Engineer: The target is a winged helix-turn-helix transcriptional regulator from Bacillota: MNTEEAQCPIETTLRMINGKWKLRIIKELLHSNIRFGQILKNIPDISPKVLSQQLKEMEEDGIIERIVISEMPPNVEYVLTDMGESLLNVFKEIKRWGMFNLLNYEKKSVKCLQCRQCQDTKYNC

The starting nanobody, numbered sequentially along its chain, is: QVQLQESGGGLVQAGGSLRLSCAVSGITVSLANMYWYRQAPGKQRELVAIITPLLKLVYADSAKGRFTISRDNTKNTVYLQMDNLKPEDTAVYYCNAKRGGVSYWGQGTQVTVSS

Analyst: All structures and binding outcomes here are computed predictions, not measurements.

Engineer: Would a mutant with L31W and L54W be preferred over the starting design?

Analyst: No, it is predicted to bind far worse. The binder's Leu31 in CDR1 only grazes target Asp82, while Leu54 in CDR2 packs against target Glu85 and hydrogen-bonds to it through the backbone. With both tryptophans, no reliable pose emerges. Bulk may be the problem, but neither edit can be singled out.

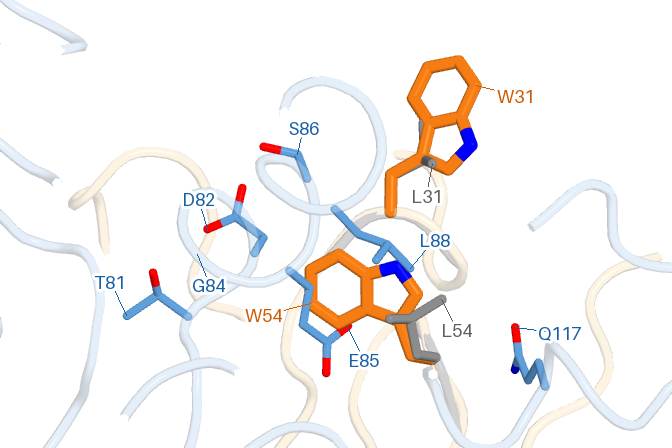
L31W and L54W overlaid on the starting pose near target Asp82 and Glu85, with old side chains gray, new ones orange and target residues blue. In every panel, a dashed line is a polar contact in that particular model; the description keeps to bonds found in a majority of the models.

Engineer: Would L54V alone leave binding unaffected?

Analyst: No, predicted binding drops sharply, with no dependable pose. Valine is shorter and branches closer to the backbone, so it may not reproduce leucine's fit against the helix carrying target Glu85.

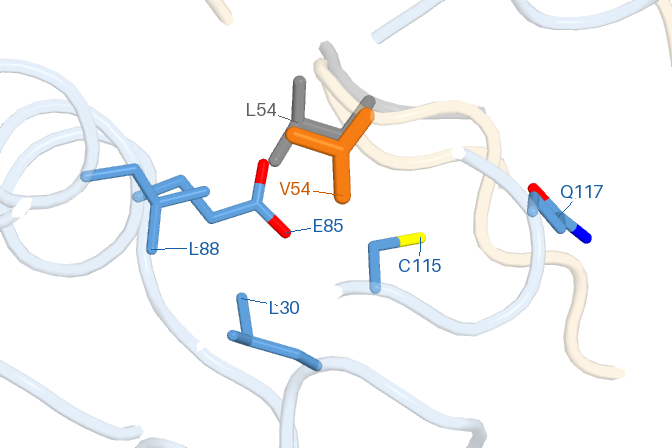
L54V with target Leu30, Glu85 and Leu88.

Engineer: Do Y35M and V58K together cost us anything?

Analyst: Yes, a great deal of predicted binding. The binder's Tyr35 in CDR1 hydrogen-bonds to and packs on target Glu65, while Val58 in CDR2 brushes target Ile69, Glu77 and Val79. The mutant has no trustworthy pose. Methionine lacks the hydroxyl, though the new lysine could also contribute.

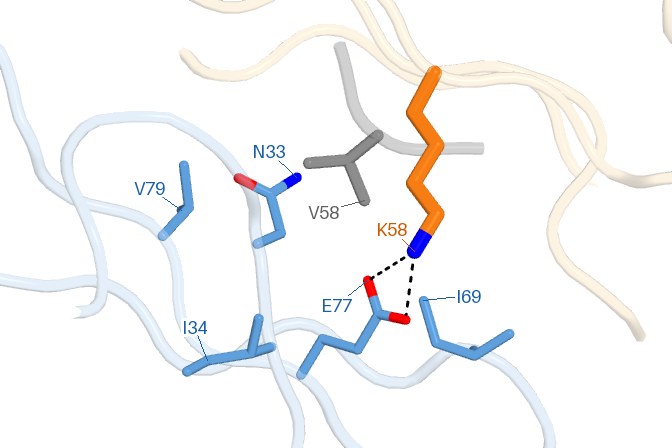
V58K with target Ile69, Glu77 and Val79.

Engineer: Does Y35M paired with T52V strengthen or weaken the complex?

Analyst: It weakens the modelled complex greatly, leaving the pose uncertain. The binder's Thr52 in CDR2 hydrogen-bonds to and packs against target Glu85. Valine keeps its shape without the hydroxyl, so this pair removes donors to two target glutamates at once.

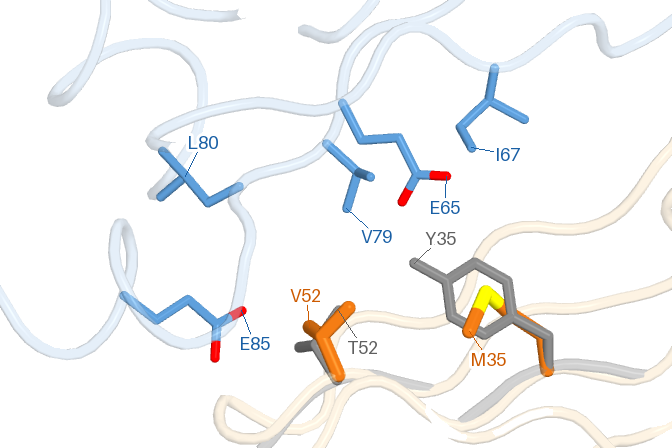
Y35M and T52V overlaid on the starting pose near target Glu65 and Glu85.

Engineer: What's the likely effect of Y35I?

Analyst: Likely a large loss in binding, with no convincing pose. Isoleucine has neither tyrosine's reach nor its hydroxyl, and probably cannot engage Glu65 on the target's strand.

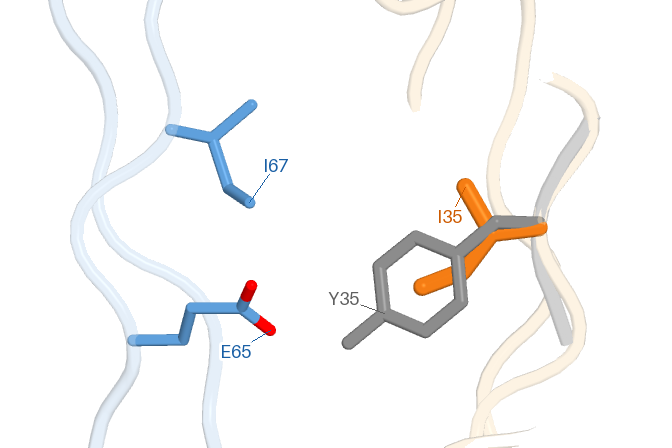
Y35I overlaid on the starting pose near target Glu65 and Ile67.

Engineer: Would N33W be preferred over the incumbent?

Analyst: No, the incumbent is predicted to bind far better. The binder's Asn33 in CDR1 hydrogen-bonds to the backbone of target Leu80 and packs on Thr81. Tryptophan yields no reliable pose, perhaps because its rigid rings cannot fit so close to the target's backbone.

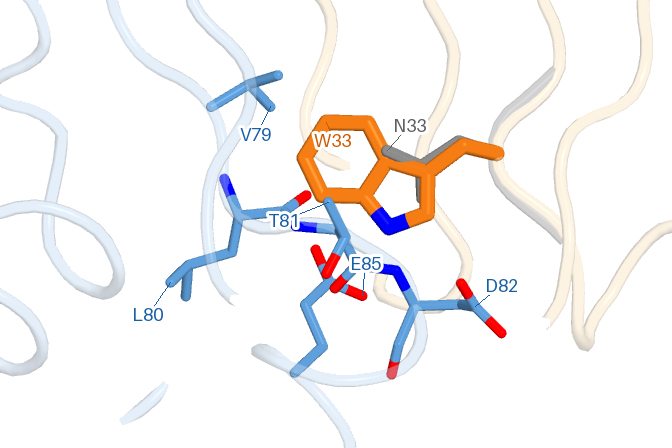
N33W overlaid on the starting pose near target Leu80, Thr81 and Asp82.

Engineer: Is it true that L55G would leave binding unchanged?

Analyst: No, predicted binding rises, and this mutant becomes the incumbent. The binder's Leu55 in CDR2 only skims target Tyr123, and glycine makes no lasting contact. Elsewhere, the binder's framework Asp61 gains packing on target Ser70. A more flexible loop may let the nanobody settle better.

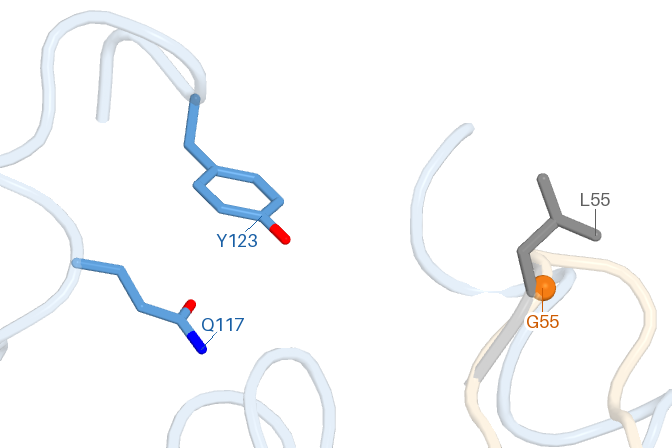
L55G with target Gln117 and Tyr123.

Engineer: Does G100Q cost us any binding?

Analyst: No, it gains predicted binding and is carried forward alongside L55G. Glycine and glutamine at this CDR3 position make the same backbone hydrogen bond to target Asp82, so the contacts don't explain the gain.

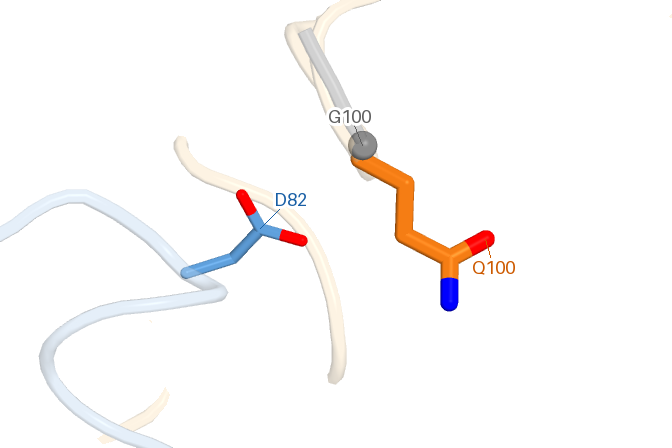
G100Q with target Asp82.

Engineer: Does Y59I strengthen or weaken the complex?

Analyst: It weakens the predicted complex, so Tyr59 stays in CDR2. Either residue makes only glancing contact with target Ile69. The binder's Asp61 gains a hydrogen bond to target Asn75, but its Leu54 loses packing on target Tyr123, suggesting an indirect effect on how the loop sits.

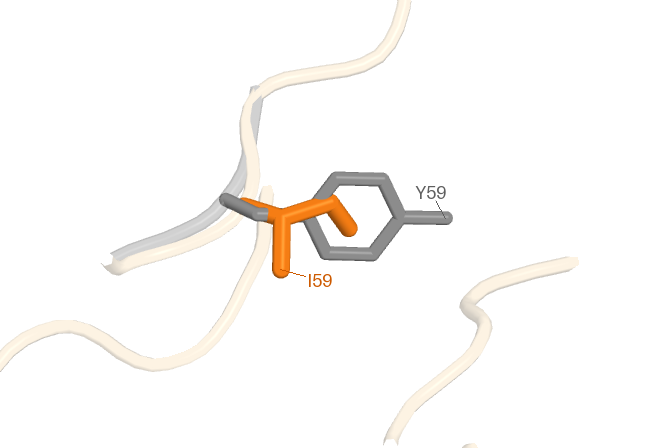
Y59I, with no target residue near enough to be drawn.

Engineer: What should we expect from P53N with L54F?

Analyst: Likely a large loss in binding. In the incumbent's CDR2, Pro53 packs on target Asp82, and Leu54 on target Glu85 and Tyr123. The mutant finds no dependable pose. Losing proline's rigidity or adding phenylalanine's bulk could each be responsible.

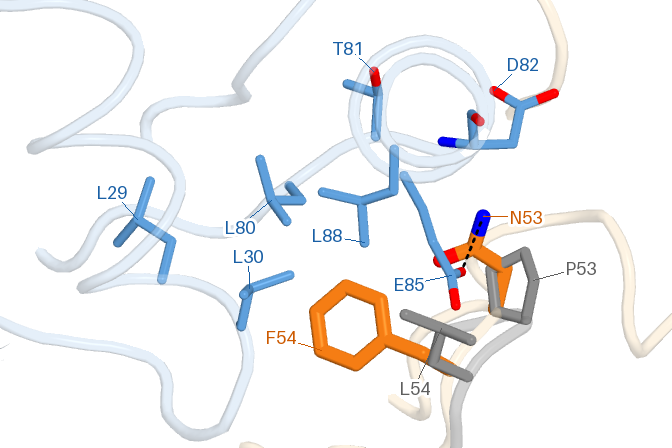
P53N and L54F with target Leu30, Asp82 and Glu85.

Engineer: Would the P53D mutant engage the target better than the incumbent?

Analyst: No, it is predicted to bind far worse, without a credible pose. Aspartate gives up the proline ring that rests on target Asp82. It also brings negative charge toward both that residue and target Glu85, so repulsion is plausible.

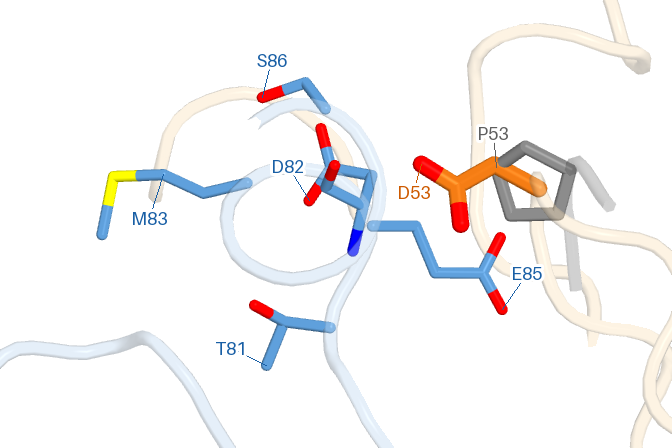
P53D overlaid on the incumbent's pose near target Asp82 and Glu85.

Engineer: Would binding be unaffected by N33Y?

Analyst: No, it is expected to fall steeply. The incumbent's Asn33 hydrogen-bonds to the backbone of target Leu80 and Asp82 and packs on Thr81. Tyrosine, like tryptophan, leaves the pose unresolved, which suggests too little room for an aromatic ring.

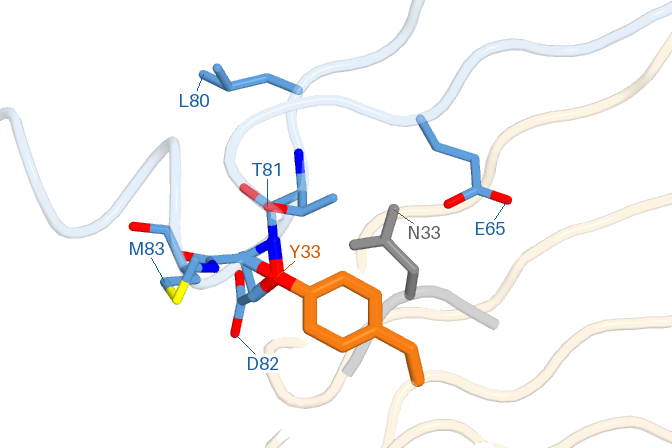
N33Y with target Leu80, Thr81 and Asp82.

Engineer: Does Y35M on its own cost us anything?

Analyst: Yes, much predicted binding is lost, along with any reliable pose. Methionine is damaging here even without a second edit. Together with the isoleucine result, this suggests that a hydrophobic chain cannot replace tyrosine's ring and hydrogen bond at target Glu65.

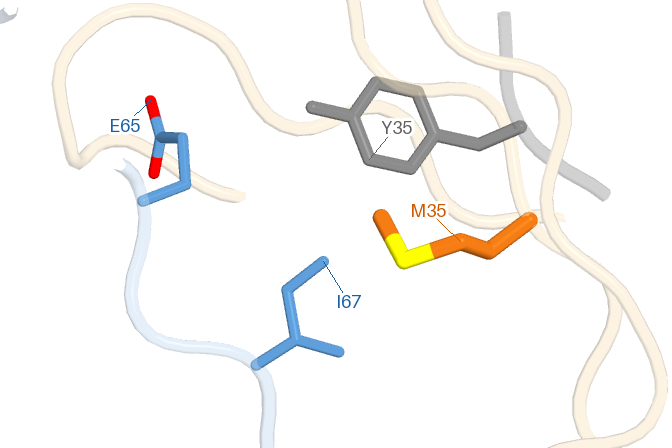
Y35M with target Glu65 and Ile67.

Engineer: Does K56Y strengthen the complex or weaken it?

Analyst: It weakens the modelled complex greatly. The binder's Lys56 in CDR2 hydrogen-bonds to the backbone of target Leu29 and packs on Leu30 and Ser32. Tyrosine keeps only the Leu30 contact. The binder's Val58 also loses packing on target Asn33, and its Lys64 comes near the like-charged target Arg35. Lysine's amine probably anchors the loop at the end of that target helix.

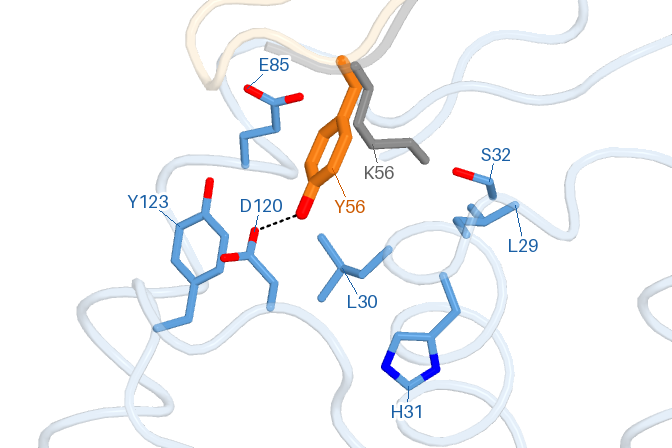
K56Y with target Leu29, Leu30 and Ser32.

Engineer: What's the likely effect of L54N with K98R?

Analyst: Likely a loss in binding, so neither is kept. In CDR3, Arg98 preserves the salt bridge that Lys98 makes with target Glu65. The binder's Asn54 retains the backbone bond and packing with target Glu85 and adds another hydrogen bond to it, but loses target Tyr123. That lost packing may matter, though the edits aren't separated.

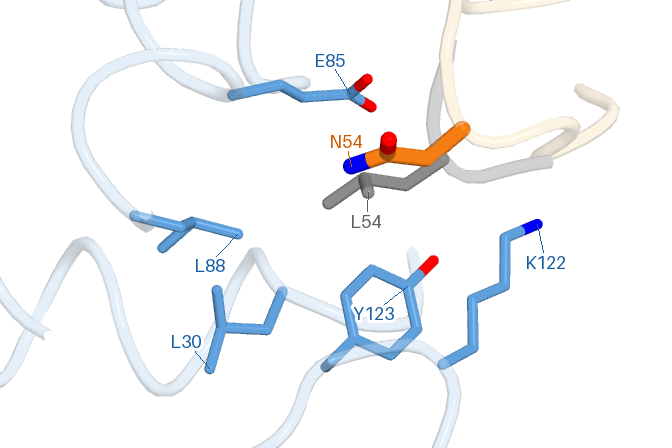
L54N with target Leu30, Glu85 and Tyr123.

Engineer: Would V29I with N33M be preferred over the incumbent?

Analyst: Yes, it is predicted to bind better, and both edits are kept. At CDR1 position 29, neither valine nor isoleucine holds a target contact. The binder's Met33 gives up asparagine's hydrogen bonds but packs on target Thr81 and Asp82. Its flexible chain may fit where aromatic rings did not, although the gain belongs to the pair.

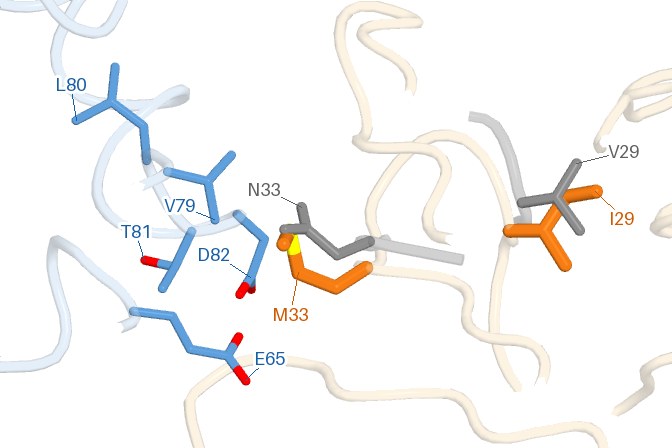
V29I and N33M with target Leu80, Thr81 and Asp82.

Engineer: Is it true that L54D would leave binding as it is?

Analyst: No, predicted binding drops sharply, and no dependable pose remains. Aspartate replaces the leucine that packs on target Glu85 and Tyr123 with a short, charged side chain that Glu85 probably repels.

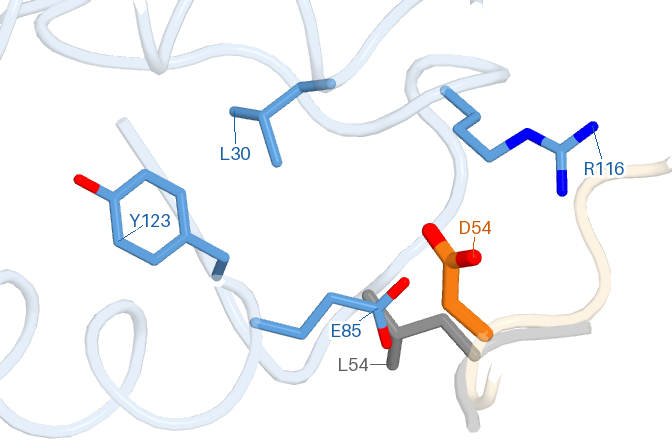
L54D with target Leu30, Glu85 and Tyr123.

Engineer: Which design comes out best overall?

Analyst: The one carrying V29I, N33M, L55G and G100Q. It has a confidently modelled interface and is predicted to bind far better than the start: QVQLQESGGGLVQAGGSLRLSCAVSGITISLAMMYWYRQAPGKQRELVAIITPLGKLVYADSAKGRFTISRDNTKNTVYLQMDNLKPEDTAVYYCNAKRQGVSYWGQGTQVTVSS

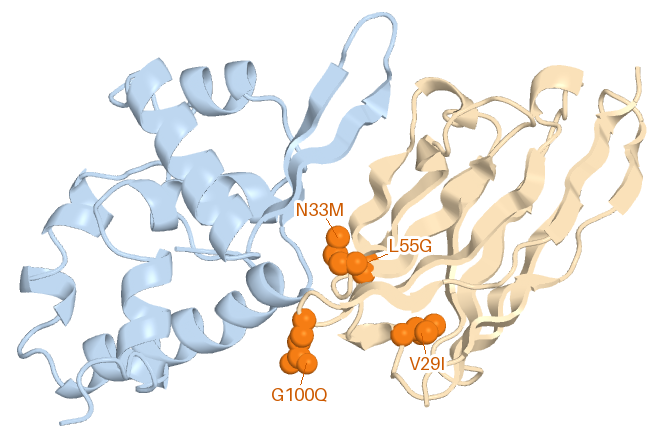
The final complex, with the target pale blue, the binder pale orange and side chains that differ from the start as orange spheres.

Engineer: So what does this target want from a binder?

Analyst: The predictions favor a binder that complements three acidic target residues. Glu65 takes a hydrogen bond from the binder's Tyr35 and a salt bridge from Lys98. Glu85 takes hydrogen bonds from Thr52 and the backbone of Leu54, whose side chain also packs on target Tyr123. Asp82 takes packing from Pro53 and Met33, plus a backbone hydrogen bond from Gln100.

Around these, the binder's Lys56 donates to the backbone of target Leu29, Ile50 packs on target Ile67, and framework Asp61 hydrogen-bonds with target Ile69 and Ser70. Glycine is favored at binder position 55, glutamine at 100, and flexible methionine at 33 when paired with Ile29.

The predictions argue against aromatic rings at binder positions 33 and 56, aliphatic replacements for Tyr35 or Tyr59, and negative charge at 53 or 54. Leucine is best left at 54, since every mutant that replaces it is predicted to bind worse.